# Reading a minibinder interface on a flavin oxidoreductase

A tryptophan on a strand marks one end of this site on a flavin oxidoreductase from Actinomycetes. From there the surface runs across a long loop to a helix bearing both charged and hydrophobic side chains. The binder is a 94-residue minibinder. All structures and effects here are computed predictions of the interface, not measurements.

Target sequence: MPSPAHPPIHLTAAERAESLPAETFRSAFRMHPSGVAVVTADLGGRPVAITVSSLASVSAEPPLIVFSVSSKASSSSVLRQADSVVIHMVGSDQLWLARLGATSGVDRFADTSAWTRLATGEPVFTAAPAWVRGKVVSRIEAGEASIFVVHAVSAAVPEGAAEPASAPLVYHSRTWHRLDERSKLA

Starting binder: GAAGANENSTFDELLEGIRELVGEDTRESDLKAIALARIVHERATEKDQKPLAKAVNLLMVVASQGKDDPEIRDQARDLMDLLFDKLEPDDFDQ

The two are predicted to dock like this:
Amino acid sequence: MPSPAHPPIHLTAAERAESLPAETFRSAFRMHPSGVAVVTADLGGRPVAITVSSLASVSAEPPLIVFSVSSKASSSSVLRQADSVVIHMVGSDQLWLARLGATSGVDRFADTSAWTRLATGEPVFTAAPAWVRGKVVSRIEAGEASIFVVHAVSAAVPEGAAEPASAPLVYHSRTWHRLDERSKLA
Amino acid sequence: GAAGANENSTFDELLEGIRELVGEDTRESDLKAIALARIVHERATEKDQKPLAKAVNLLMVVASQGKDDPEIRDQARDLMDLLFDKLEPDDFDQ
């Protein structure tokens, strides 16, 4: 059974009048550092890839993940219809992938040596140090965005290693950063 | 043709030249395509989003064609990173 869509989030005219100004809202969130992930999906042979900074772990038992995507994104139509996604954890050595998924007007799959398909059809960028495949269990239209709740069902994660392959990637105030020894707090 | 494009060429002429060289799909034509894409990068500003994006797309094809040739793949990848420095990302952070 496909998951039911939730009713869209709609505010009344009175409620919208109470809103924080959009520029103030954006300024507040420009101060919030975030990790990034690259989400891929496929619909009938039409692959999509998109970078998100909204990824969050919701629950471990059951394993649930949330992210949001702008309704204006070219990937949005495929994502709203796809039953499953692959969520790629990217480090600073994969900045190119994070930038690729965030750049309009590019065929994000043009380098055919950079990715492969899972048996279920979803593209996987093989340079990613880890990825999680999940089934979309809920979609919520919320203002200018769609929210996706994903039930994680399989993954490729680094085995047993104490040392990460790539320093973590952070996005803050429209700028890309890496975490390294100099950023550690005693 | 457009494969003879140079630093005096328009962005459209440079991109058409790159496309033709990519279509030839030889080591030599891929190196020439990278050289033309470097001219695109050097002349473009952040106002030239469309030419920058098209150059990235063509360099991805070059990187795929040169997957077993480190000189081709590394040069294409390095130039893509430079082009990304001038490309405006989508508003993925809302």

At the start, the binder's third helix lays V56, N57, M60 and S64 along the target loop around V106 to T112. On its fourth helix, F84 rests against target R99, L100 and T103, and D85 pairs with R99. In its tail, D90 hydrogen-bonds to target A102 and S104, while F92 nestles beside target Y171 and that tryptophan, W176. Each variant is made from the current lead, the best binder so far.

## 1. N57R and E88L

With N57R and E88L in place, the target is predicted to be engaged less well than by the starting design. On helix 3, N57 hydrogen-bonds to the backbone of target D107, whereas arginine only leans against that residue. In the tail, leucine gives up E88's salt bridge to target R174 and finds no lasting partner. Either loss could matter, and the starting design stays.

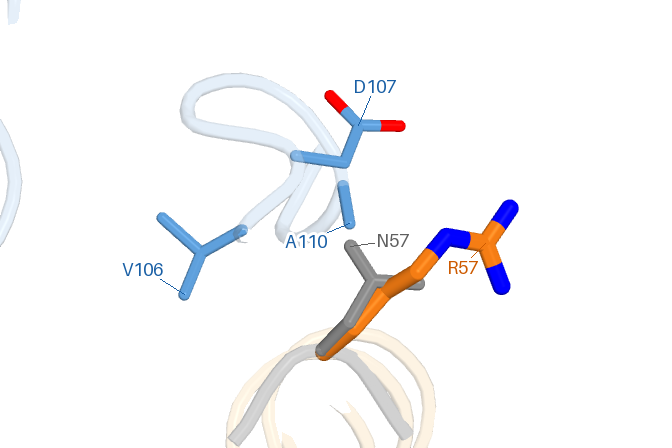
N57R beside target V106, D107 and A110, with the old side chain in gray, the new one in orange and target residues in blue. Only one of the repeated predictions is pictured each time, with dashes for its possible hydrogen bonds; some don't hold up in repeat predictions, and the text doesn't count them.

## 2. M60Q

The M60Q variant is modelled as a far stronger binder than the starting design. Methionine on helix 3 lies against target L100 and A110. Glutamine keeps those contacts, reaches target D111 and hydrogen-bonds to the backbone of target D107. Binder S64 and D81 also gain hydrogen bonds, to target S113 and R99 respectively.

The likely advantage is that glutamine offers similar reach with an amide that can satisfy the loop's backbone. This becomes the current lead.

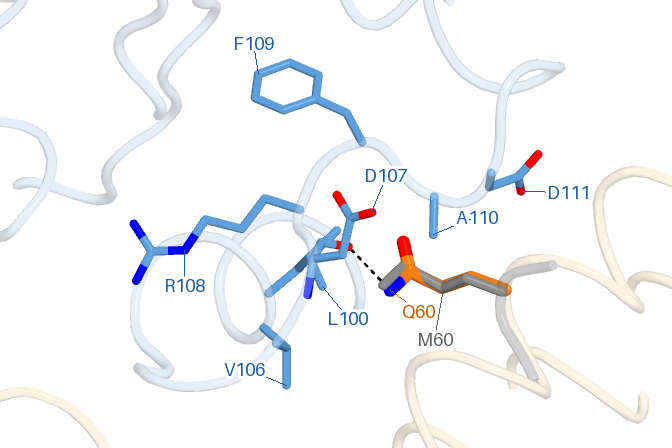
M60Q with target L100 and the loop from D107 to D111.

## 3. F84M

Applied to the current lead, F84M is predicted to be binding-neutral. Methionine on helix 4 covers target R99, L100 and T103 just as phenylalanine does, although the position's backbone hydrogen bond to R99 goes. Contacts elsewhere shift in both directions. A flexible hydrophobic chain apparently can stand in for the ring, but the lead keeps F84.

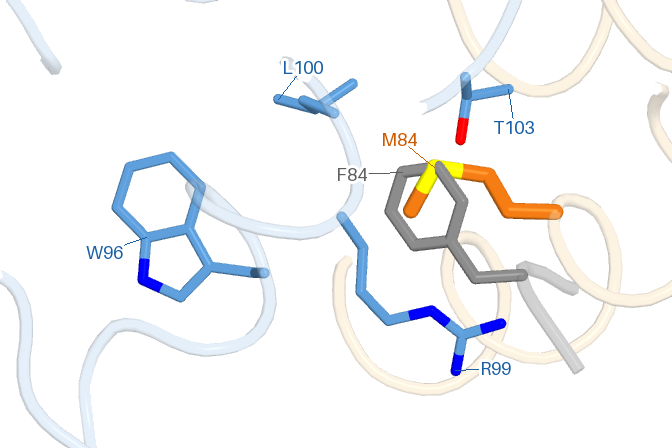
F84M among target W96, R99, L100 and T103.

## 4. N57H and R77M

The model suggests that N57H with R77M leaves affinity about where it was. Histidine loses the hydrogen bond to the target D107 backbone and only grazes the loop. On helix 4, methionine stays against target W96 but cannot keep R77's salt bridge to target D111. Binder R73 picks up a bridge to D111, which may compensate. Neither mutation is kept.

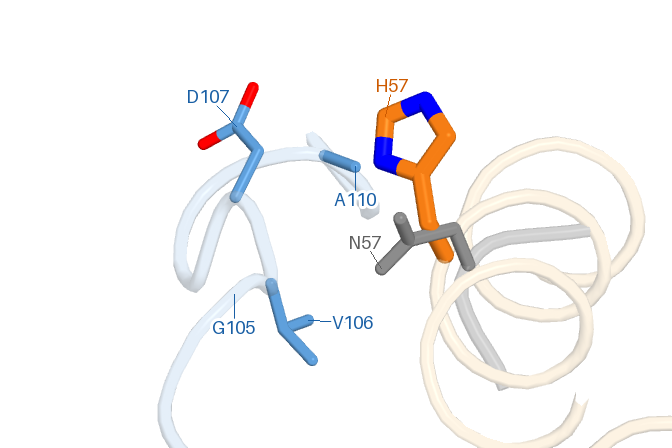
N57H near target G105, V106, D107 and A110.

## 5. R77K

The R77K variant is expected to bind about as strongly as the current lead. Lysine preserves the charge, yet holds neither the contact with target W96 nor the salt bridge to target D111. Meanwhile, binder Q94 settles against target R26. The arginine's contacts seem dispensable, though with no gain from replacing it, R77 stays.

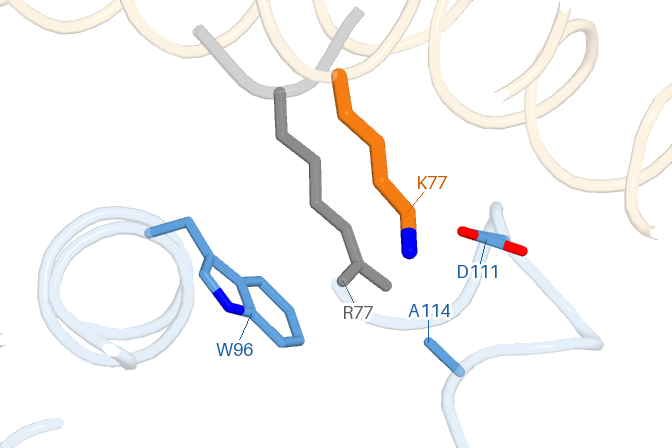
R77K with target W96, D111 and A114.

## 6. N57D and D85A

Computationally, the binder carrying N57D and D85A binds comparably to the current lead. Aspartate at 57 still touches target V106 and hydrogen-bonds to the backbone of target D107. Alanine on helix 4 removes the salt bridge to target R99, while binder D91 gains hydrogen bonds to target S74 and A102. The bridge may be worth little, or the gains may offset it. The lead is unchanged.

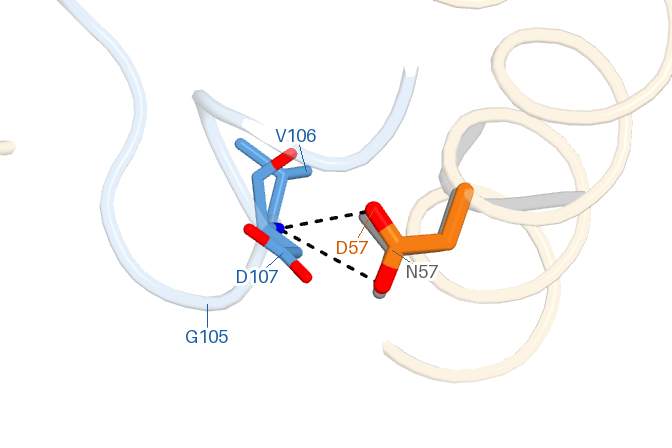
N57D alongside target G105, V106 and D107.

## 7. Q60I

With Q60I in place, predicted engagement of the target is far worse than for the current lead. Isoleucine still meets target A110 and D111, but loses target L100 and the hydrogen bond to the D107 backbone. It is shorter, branched near the main chain and nonpolar. Taken with methionine's result, this suggests that the position needs both reach and a polar tip. Q60 stays.

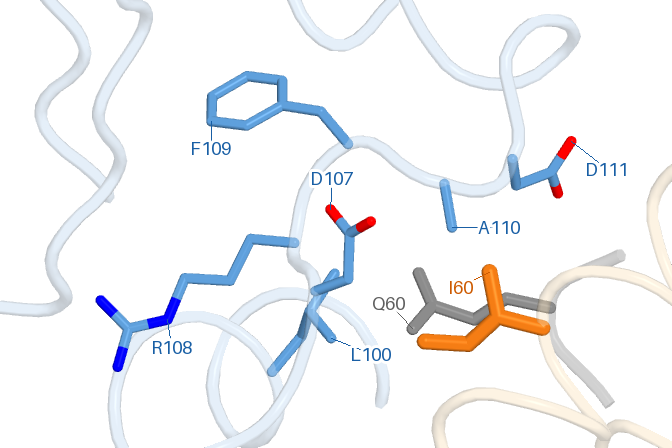
Q60I with target L100, D107, A110 and D111.

## 8. D93N

Built from the current lead, the D93N variant is modelled as neither stronger nor weaker. Both side chains at this tail position rest against target Y171. They are nearly the same shape, so the charge appears unimportant to that contact. D93 is retained.

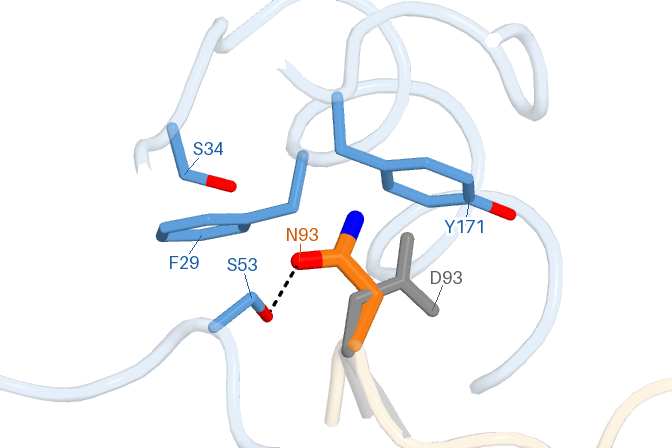
D93N near target F29, S34, S53 and Y171.

## 9. D90T

D90T has essentially no effect on the current lead's computed binding. Threonine preserves the tail's hydrogen bonds to target A102 and S104, but loses some close packing and the salt bridge to target R108. Neighboring binder D91 gains contacts with target S74 and A102, so the tail may be adjusting to cover the loss. The mutation is not carried forward.

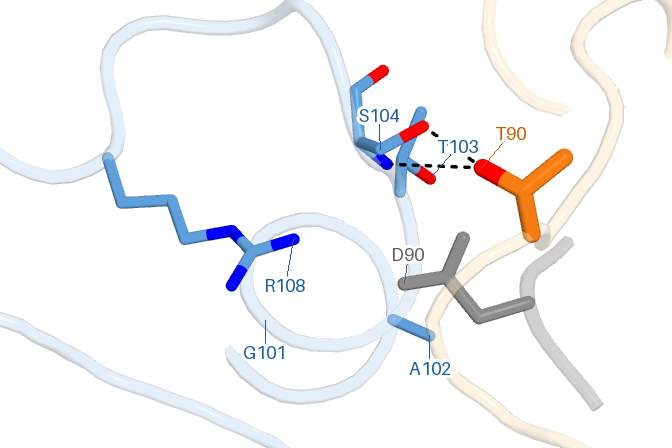
D90T beside target A102, T103, S104 and R108.

## 10. F84H

The model puts affinity with F84H far below that of the current lead. Histidine still lies against target R99, L100 and T103 and even adds a hydrogen bond to T103, so the contacts alone do not explain the drop. The backbone bond to R99 goes, but it also goes with the tolerated methionine.

A reasonable inference is that this patch prefers a hydrophobic partner, and that stripping water from a polar imidazole costs more than the new bond repays. F84 stays.

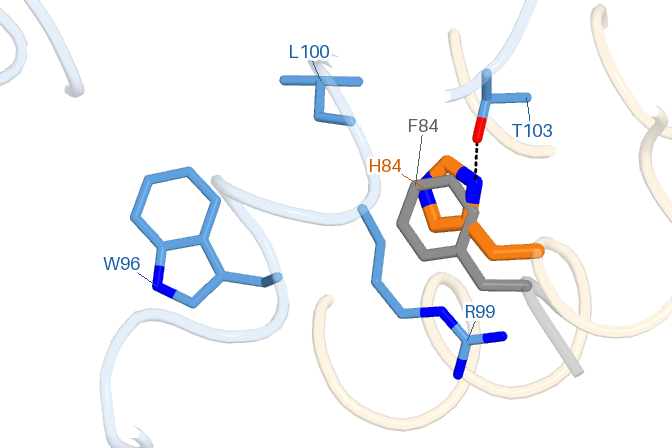
F84H among target W96, R99, L100 and T103.

## 11. R77M

On its own, R77M is expected to bind about as strongly as the current lead. Methionine again keeps target W96 and gives up the salt bridge to target D111. Binder S64 gains hydrogen bonds to target D111 and S113, while binder Q60 loses some packing. Like the lysine variant, this argues that the bridge is optional. The lead retains R77.

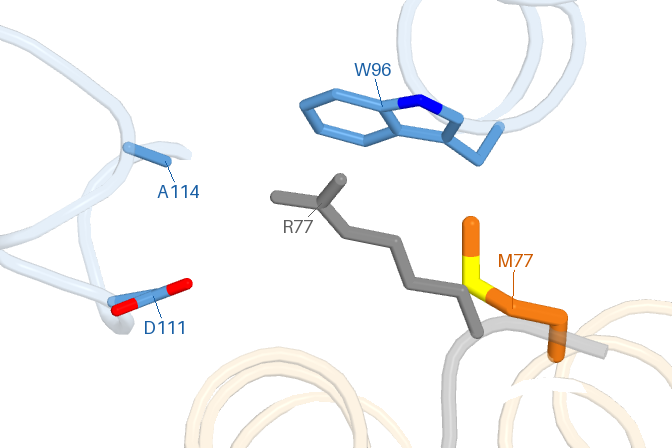
R77M with target W96, D111 and A114.

## 12. P89T

In the calculations, the binder carrying P89T binds better than the current lead. Proline in the tail only brushes target A102, and threonine makes similarly light contact with A102, T103 and S104. The clearer changes are elsewhere: binder E88 gains a main-chain hydrogen bond with target S104, and binder D81 a salt bridge to target R99, although N57 and F84 lose some contact.

Removing proline's ring may let the tail lie more comfortably along the target loop. P89T joins M60Q in the current lead.

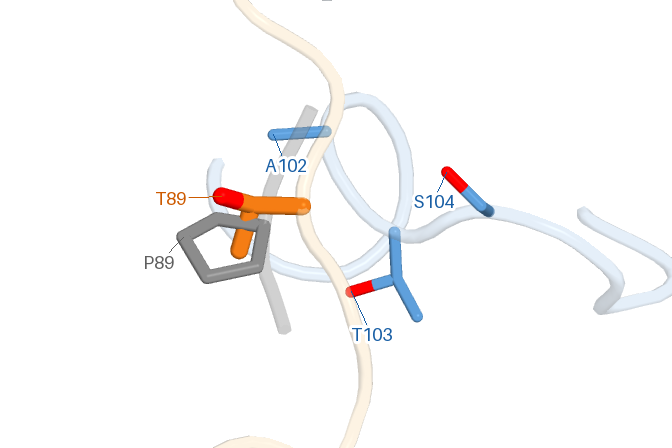
P89T beside target A102, T103 and S104.

## 13. D93A and Q94L

With D93A and Q94L, the target is predicted to be engaged about as well as by the current lead. Alanine maintains the contact with target Y171. Leucine settles onto target F25, R26 and F29, which glutamine only skims, while binder F92 loses target V52. Extra packing at a chain end may count for little because termini tend to be mobile. Neither mutation is kept.

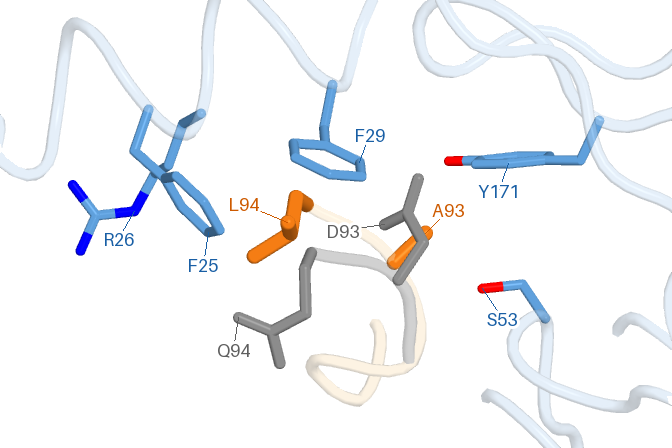
Q94L and D93A with target F25, R26, F29, S53 and Y171.

## 14. R43K and D81L

The variant combining R43K and D81L is modelled as a stronger binder than the current lead. Position 43, on helix 2, has no persistent target contact with either side chain. On helix 4, leucine trades D81's salt bridge to target R99 for packing against target L95, W96 and R99, and keeps the backbone hydrogen bond to R99.

Covering that largely hydrophobic helix face is the plausible explanation, though neither mutation is tested alone. Both enter the current lead.

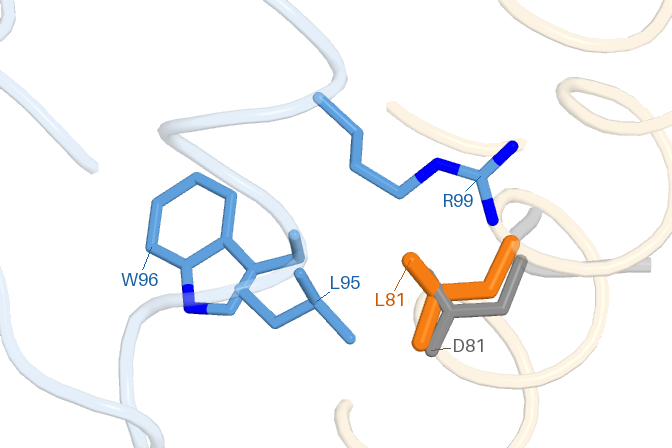
D81L against target L95, W96 and R99.

## 15. S64T and T89N

Applied together to the current lead, S64T and T89N disfavor predicted binding. On helix 3, serine rests against target D111, whereas threonine hydrogen-bonds to it and to the backbone of target T112. Asparagine at 89 remains only lightly in contact.

Elsewhere, some hydrogen bonds form, but binder L81 and E88 lose their backbone bonds to target R99 and S104, and binder D90 loses its bridge to target R108. A shifted tail may outweigh the gains, but the mutations' effects cannot be separated. Both are dropped.

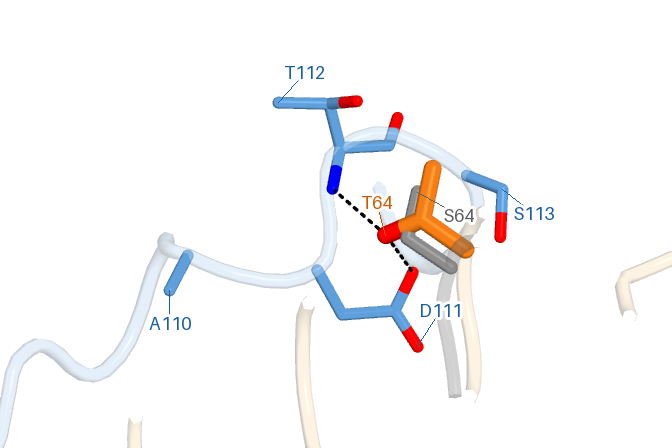
S64T along target A110, D111, T112 and S113.

## 16. D90L

The model suggests that D90L leaves affinity roughly unchanged. Aspartate's bonds to target A102, S104 and R108 give way to a hydrogen bond from leucine's backbone to S104. Binder F92 and D93 also lose contacts with target S53 and Y171, while binder D91 gains one with target A73. The contacts do not explain why this costs so little. The lead keeps D90.

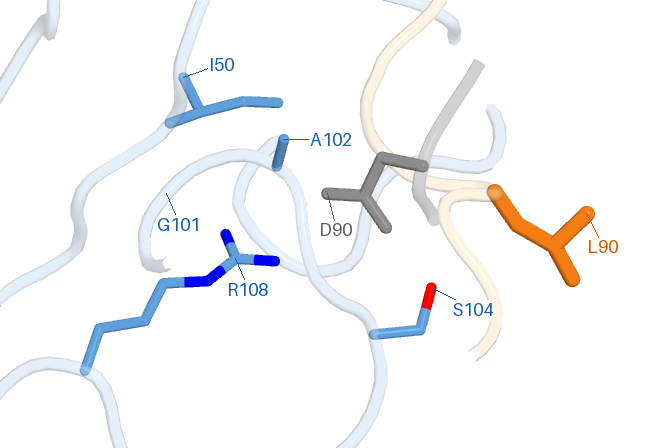
D90L near target I50, G101, A102, S104 and R108.

## The best design and what the target wants

The top-ranked design carries R43K, M60Q, D81L and P89T. It is predicted to bind far better than the start, and its interface is modelled with confidence.

Final binder: GAAGANENSTFDELLEGIRELVGEDTRESDLKAIALARIVHEKATEKDQKPLAKAVNLLQVVASQGKDDPEIRDQARDLMLLLFDKLETDDFDQ

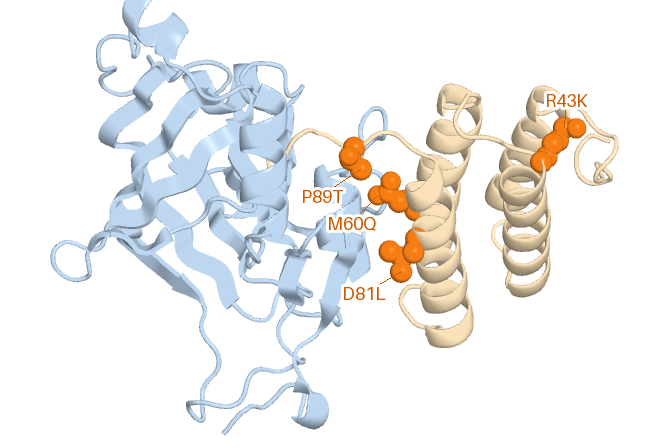
The final complex, with the target in pale blue, the binder in pale orange and side chains that differ from the start as orange spheres.

The predictions most clearly favor glutamine at binder position 60, long enough to touch target L100 and able to hydrogen-bond to the target D107 backbone. Methionine and isoleucine both fare far worse. Against the target helix, they favor hydrophobic side chains: phenylalanine or methionine at binder position 84, where histidine should be avoided, and probably leucine at 81.

In the binder's tail, threonine is favored over proline at 89. F92 sits among target V36, T51, V52, Y171 and W176 and looks like an anchor, although no variant tests it.

Binder positions 77, 85, 90, 93 and 94 tolerate the replacements tried, even where a salt bridge disappears, while the pairs N57R with E88L and S64T with T89N are best avoided. Overall, the predictions favor a binder that offers hydrogen bonds to the target loop's backbone and nonpolar side chains to the neighboring helix.